Student: How does a nanobody grip a site where arginines and acidic residues, many on loops, lie among a few hydrophobic side chains? The target is a KTSC domain-containing protein from Paraburkholderia eburnea.

Target sequence: MTMTPVVSRIFAEIGYDPATRQMKVRFRDGRVHIHRRVPAFVYERFIESPRKYAYYQSKVERHYPAGYHEAEDHLED

Starting nanobody: QVQLQESGGGLVQPGGSLRLSCAASGTDANLDAMGWYRQAPGKERELVASILGDNNIYYAESVEGRFTISRDNVKNTLYLQMNSLKPEDTAMYYCRDFITNSWGQGTQVTVSS

The predicted pose of the binder on its target:
């Protein structure tokens, strides 16, 4: 799944796979959420939203709740 | 460039409290995406708490309900209020700015009888 960096204080990058309808969200702190059965138009609107966190809460989390995945830990020396 | 300096660590008995501070300075200093990490001897550094944007707050399960992250944008200071401390909380605590990927030097917290 290709991850797209975004300009956001909350999200670092967002990815979507239209074949599996999975959306992956990486937060600035490294946490990763995977959302299943996400329609492509939800992702497209999310990516283009000027208020990404509000969109995420109201349209993504509410309707397509995440299966939790442990944060990917990347410590840079 | 951002410089981060932690303070407020120390020795405390189990059940005690400490408040850690992380002062941010430099031309890029802000508190838009900040976190606290800890590293116990022989362990990997782990995320303890974070605050992203205005109100996205995360706590590790091991500290939820006992620790509170907050910030003061006037003082450019991030806080970690640690209550009901346990020996397992003994570690070096670091603050991190996720935007600039900057770390402080750490402050030691030791919880022991």
């Amino acid at each position: 799944m290709t991850m797209t960096p975004v300009v956001s204080r909350i999200f670092a990058e967002i990815g979507y796979d239209p074949a599996t309808r999975q959306m992956k969200v990486r937060f600035r702190d490294g946490r990763v959420h995977i959302h299943r059965r996400v329609p492509a138009f939800v992702y497209e609107r999310f990516i283009e939203s000027p208020r990404k966190y509000a969109y995420y809460q109201s349209k993504v989390e509410r309707h397509y709740p995440a299966g939790y995945h442990e944060a990917e830990d990347h410590l840079e020396d | 460039q951002v410089q981060l300096q932690e303070s407020g660590g120390g020795l405390v008995q189990p059940g005690g409290s400490l408040r850690l501070s992380c002062a941010a300075s430099g031309t890029d200093a802000n508190l838009d995406a900040m976190g606290w990490y800890r590293q116990a001897p022989g362990k990997e550094r782990e995320l303890v708490a974070s605050i992203l944007g205005d109100n996205n707050i995360y706590y590790a399960e091991s500290v939820e309900g006992r620790f509170t992250i907050s910030r003061d944008n006037v003082k450019n200071t991030l806080y970690l209020q640690m209550n009901s401390l346990k020996p397992e909380d003994t570690a070096m605590y670091y603050c991190r700015d996720f935007i600039t990927n900057s770390w402080g030097q750490g402050t030691q917290v030791t919880v022991s009888s």

Tutor: Charged groups need partners to replace the water they lose, while hydrophobic groups favor burial. All structures and outcomes here are computed predictions, not measurements, and real binding may differ. Numbering is sequential along each chain, with no antibody scheme, and each design is compared with the parent sequence, the best so far.

Student: Does Y58V make the nanobody stickier to the target?

Tutor: No, it is predicted to be less sticky. In CDR2, Y58 rests against target R31, and with valine there is no reliable model of the complex. A short, branched side chain probably cannot replace the broad face that a ring offers arginine. Y58 stays.

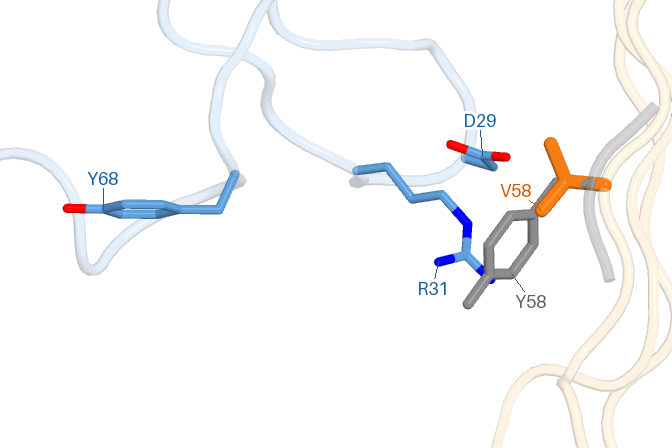
Y58V near target D29, R31 and Y68, with the old side chain gray, the new one orange and target residues blue. Throughout, dashed lines are the polar contacts of just the one model drawn; the text goes by what most predictions agree on, which may be fewer bonds.

Student: Is N56Y an improvement on the parent sequence?

Tutor: Yes, a predicted improvement, and it is carried forward. N56 in CDR2 hydrogen-bonds to target R31 and Y53 and lies against Y53. Tyrosine gives up those bonds but contacts target I10, F27 and Y53. Covering this hydrophobic patch seems worth more than the polar contacts.

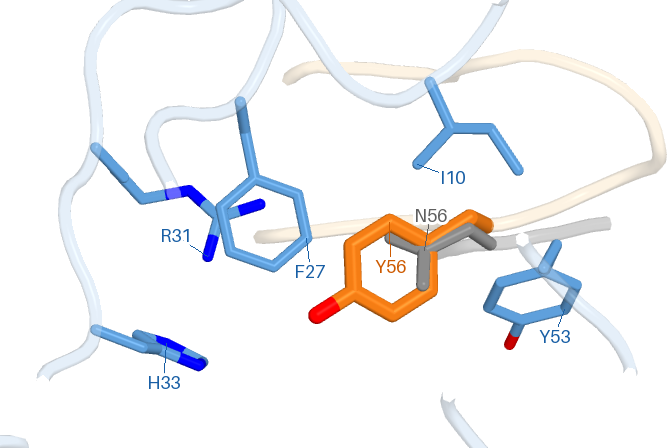
N56Y among target I10, F27, R31, H33 and Y53.

Student: After I99T, does binding go down?

Tutor: No, predicted binding goes up, so T99 joins the parent sequence. In CDR3, I99 leans on target R28, whereas threonine hydrogen-bonds to it. Binder D32 also gains a salt bridge with R28. A smaller, polar neighbor plausibly suits that arginine's charged end.

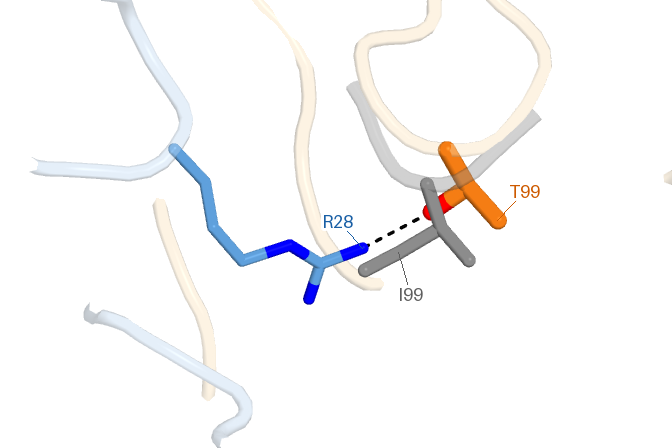
I99T beside target R28.

Student: Does Y56L/F98G cost anything in binding?

Tutor: No, it gains predicted binding, and both substitutions are kept. L56 holds target I10 and Y53 but lets go of F27. In CDR3, F98 lies against target R28 and D29, while glycine only grazes R28.

The nanobody shifts: its A33 meets target R28, and its Y37 and R96 hydrogen-bond to the backbone of target D29 and R28, respectively. The bonds from binder D32 and T99 to R28 disappear. Removing the ring may let the target loop settle closer, but neither substitution can be credited alone.

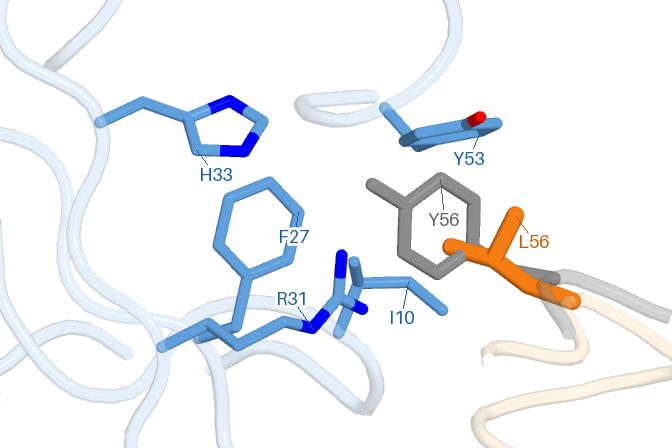
Y56L among target I10, F27, R31, H33 and Y53.

Student: How does L52V/Y58F change binding?

Tutor: It sharply erodes predicted binding and is set aside. L52 in CDR2 nestles against target I10, F27, R28 and D29, and Y58 meets target R31. The variant has no dependable bound arrangement. Valine's shorter reach could be responsible, or the missing tyrosine hydroxyl, or both.

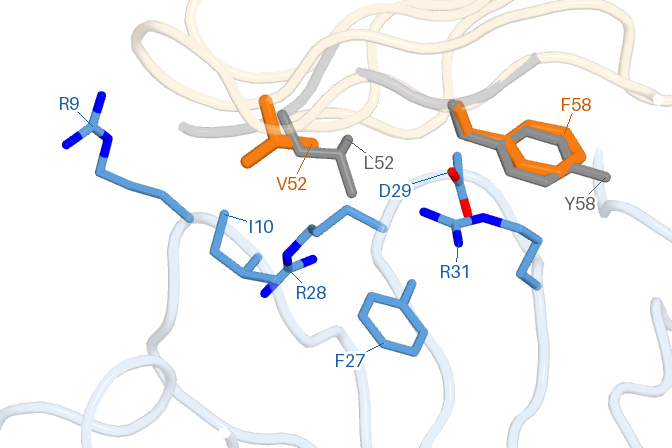
L52V/Y58F laid onto the parent's pose, near target R9, I10, F27, R28, D29 and R31.

Student: Does G98Y/N101R make the binder stickier?

Tutor: No, it is modelled as less sticky, so the parent sequence stands. Y98 contacts target R28 and D29. N101 in CDR3 touches target E76 and hydrogen-bonds to its backbone, but R101 finds no lasting partner.

Binder D32 and T99 regain their bonds to R28, and L56 reaches target F27. Meanwhile, binder L52 loses target I10, and R96 loses its backbone bond. The losses apparently outweigh the gains, though either substitution could be to blame.

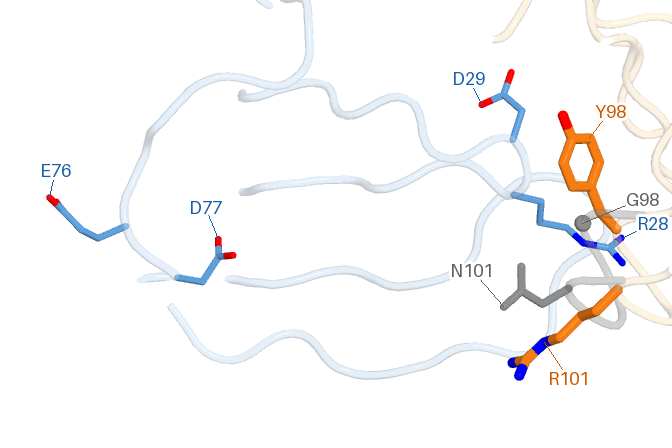
G98Y/N101R near target R28, D29, E76 and D77.

Student: Would G53S/D54N improve on the parent sequence?

Tutor: No, it is a large predicted step backward. Both CDR2 residues engage target R9, G53 through a backbone hydrogen bond and D54 through a salt bridge. The variant cannot be placed with confidence. Asparagine removes the charge, and serine may disturb a turn that relies on glycine's flexibility, but their effects are not separated here.

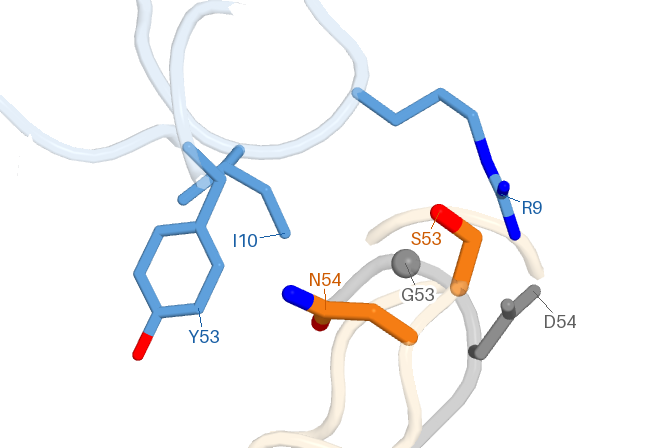
G53S/D54N laid onto the parent's pose, near target R9, I10 and Y53.

Student: Does binding fall with G98R?

Tutor: Yes, predicted binding falls steeply. Glycine only brushes target R28, and arginine leaves no convincing complex. A long, positive side chain may be unwelcome near target R28 and binder R96, even with acidic target residues nearby.

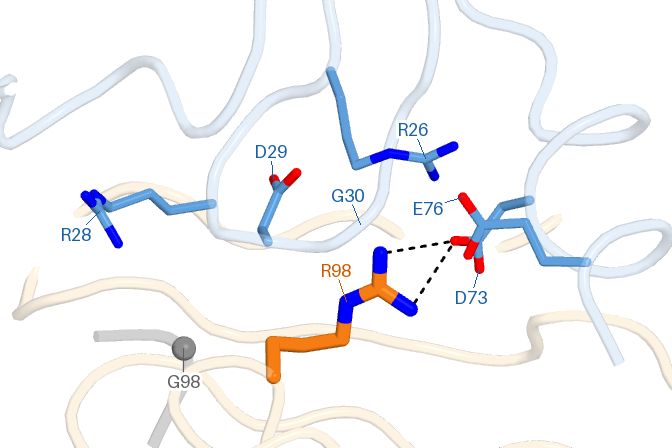
G98R near target R26, R28, D29, G30, D73 and E76.

Student: Is there a binding cost to A33W?

Tutor: Yes, much of the predicted binding is lost. A33 in CDR1 sets its methyl group against target R28. With tryptophan, no trustworthy placement emerges, which suggests that the space is too tight for an indole ring.

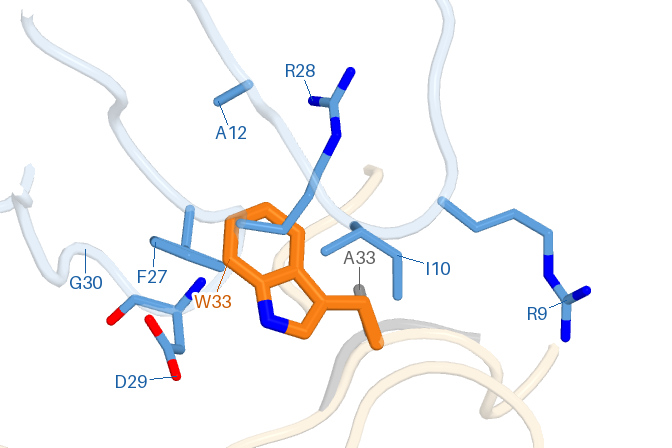
A33W laid onto the parent's pose, near target R9, I10, F27, R28 and D29.

Student: Briefly, what does R96P do to binding?

Tutor: It severely erodes computed binding. R96 in CDR3 hydrogen-bonds to the backbone of target R28, and the proline design has no well-defined docking. Proline cannot donate a hydrogen bond and also restricts the backbone, so it may both remove the contact and distort the base of CDR3.

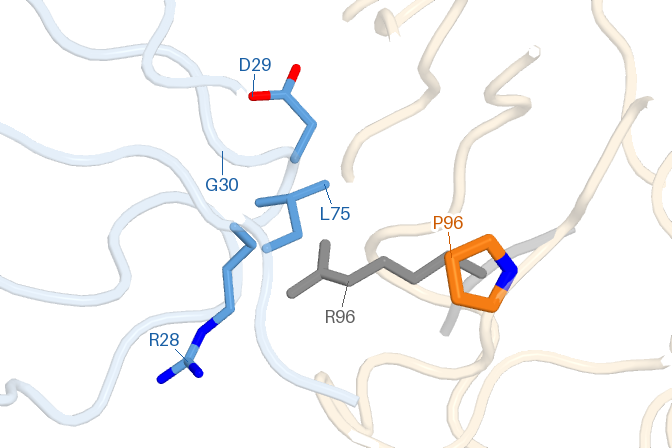
R96P laid onto the parent's pose, near target R28, D29, G30 and L75.

Student: Is the nanobody stickier with D32S/L56M?

Tutor: No, it is expected to be less sticky, and neither substitution is kept. D32 in CDR1 forms a salt bridge with target R9, which serine merely touches. Methionine retains target I10 and Y53 and adds F27. The lost charge pairing may outweigh that extra contact, although methionine's flexibility could carry its own cost.

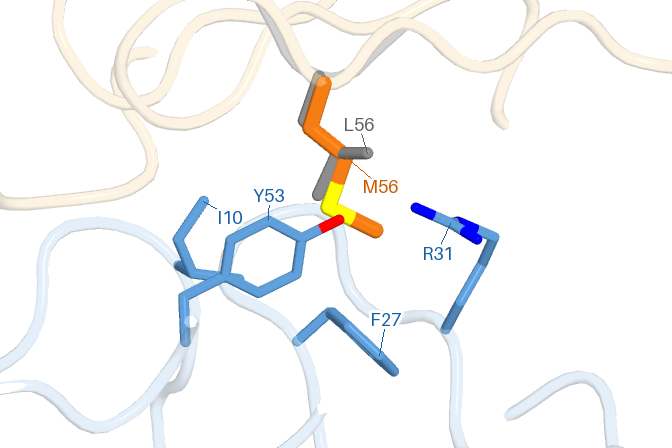
L56M among target I10, F27, R31 and Y53.

Student: Is A33V an improvement?

Tutor: No, it is predicted to be a major step backward. Alanine touches target R28, while valine touches both R28 and R9, so the contacts alone do not explain the drop. Taken with tryptophan, it suggests that even modest extra bulk crowds this position.

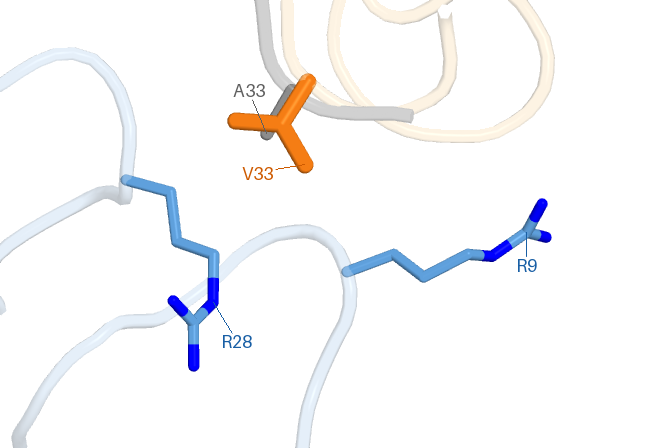
A33V beside target R9 and R28.

Student: After S50Y, does binding go down?

Tutor: Yes, modelled binding goes far down. S50 in CDR2 sits against target D29 and hydrogen-bonds to it, whereas the tyrosine design yields no credible complex. Tyrosine also has a hydroxyl, but probably holds it too far out, on a ring too large to fit.

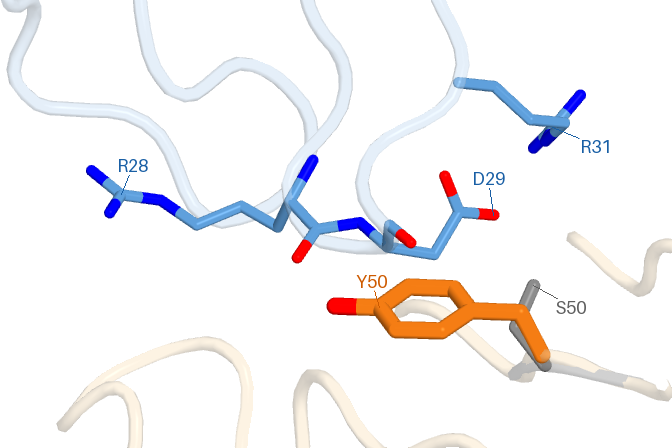
S50Y laid onto the parent's pose, near target R28, D29 and R31.

Student: Does G98L cost any binding?

Tutor: Yes, the predicted loss is large. Leucine trades glycine's faint touch on target R28 for contact with D29, and binder A33, L52 and R96 all lose their hold on R28. A side chain here seems to disturb how that loop seats. Size cannot be the whole explanation, since the design containing Y98 suffers less.

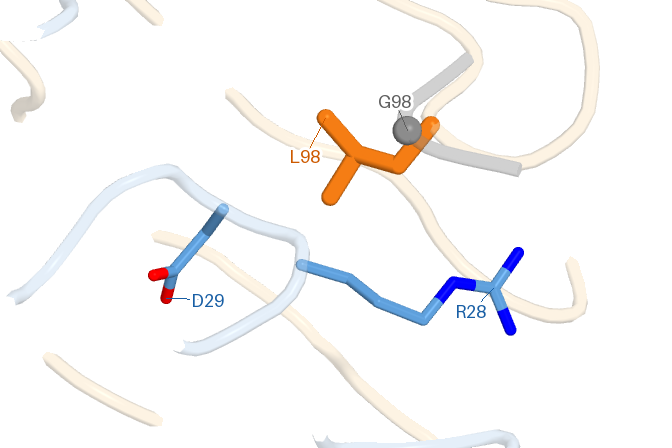
G98L beside target R28 and D29.

Student: How does Y58D change binding?

Tutor: It greatly erodes predicted binding. Aspartate might look like a partner for target R31, which Y58 contacts. Instead, the nanobody docks differently, with D58 forming salt bridges to the target's R45 and K59. As with valine, losing the ring may undermine the original arrangement.

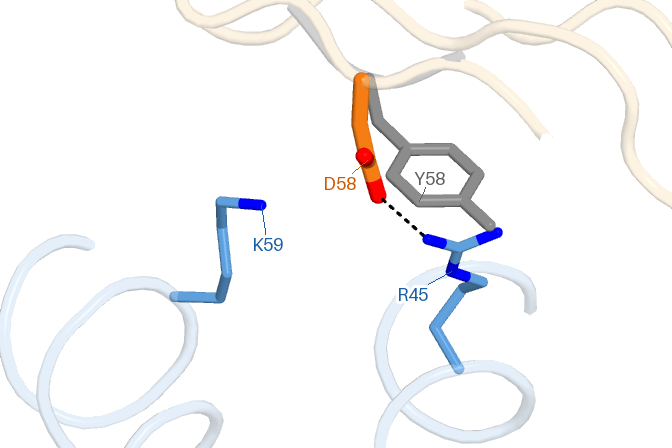
Y58D near target R45 and K59, with the old binder laid onto the new pose.

Student: Does L56K make the binder stickier?

Tutor: No, it is predicted to be far less sticky. Leucine covers target I10 and Y53, while the lysine design has no reliable placement. Lysine would bring a charge onto a hydrophobic patch flanked by arginines, which is probably harder to tolerate than the original neutral asparagine.

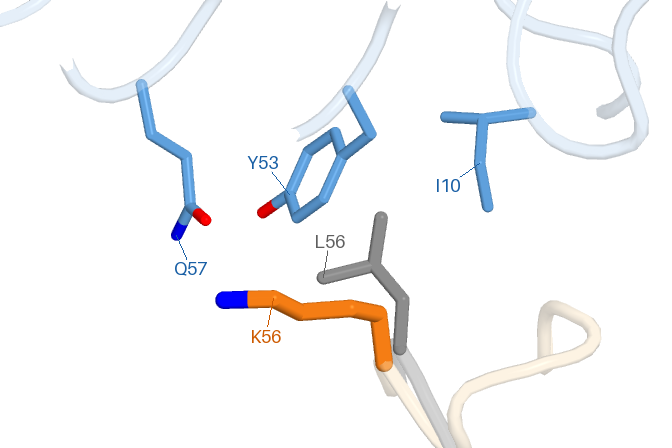
L56K laid onto the parent's pose, near target I10, Y53 and Q57.

Student: Which design comes out best overall?

Tutor: The one carrying N56L/F98G/I99T relative to the start. Its predicted binding is far better than the starting nanobody's, although confidence in its modelled interface is only moderate.

Final sequence: QVQLQESGGGLVQPGGSLRLSCAASGTDANLDAMGWYRQAPGKERELVASILGDNLIYYAESVEGRFTISRDNVKNTLYLQMNSLKPEDTAMYYCRDGTTNSWGQGTQVTVSS

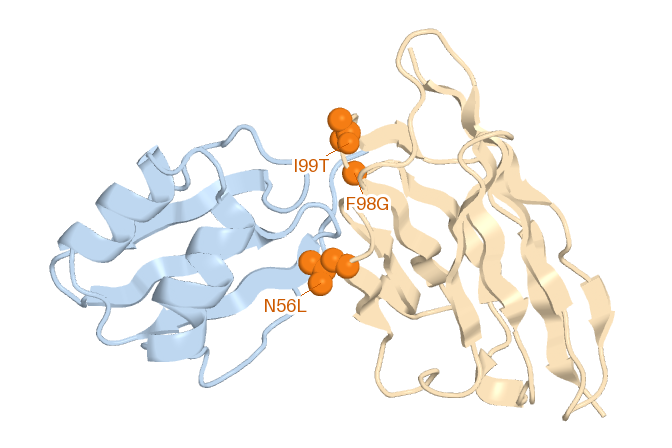
The whole final complex, with the target pale blue, the binder pale orange and side chains that differ from the start as orange spheres.

Student: What does this target want from a binder?

Tutor: The predictions favor a close fit around target R28 and D29. On the binder, that means small residues at A33 and S50, with hydrogen bonds from S50, Y37 and R96. Glycine is favored at 98, at least alongside L56. Threonine is preferred to isoleucine at 99 when introduced, though its hydrogen bond is absent from the final model.

They also favor hydrophobic side chains at binder 52 and 56 over target I10, F27 and Y53, and tyrosine at 58 against target R31. Acidic D32 and D54, with G53, engage target R9, while binder N101 meets target E76, and framework Y37 and W103 cover target L75. The preferences at 32, 52, 53, 54 and 101 rest on paired substitutions, and those at 37 and 103 on contacts alone.

The predictions argue against bulk at binder 33 or 50, leucine or arginine at 98, lysine at 56, proline at 96, and valine or aspartate at 58.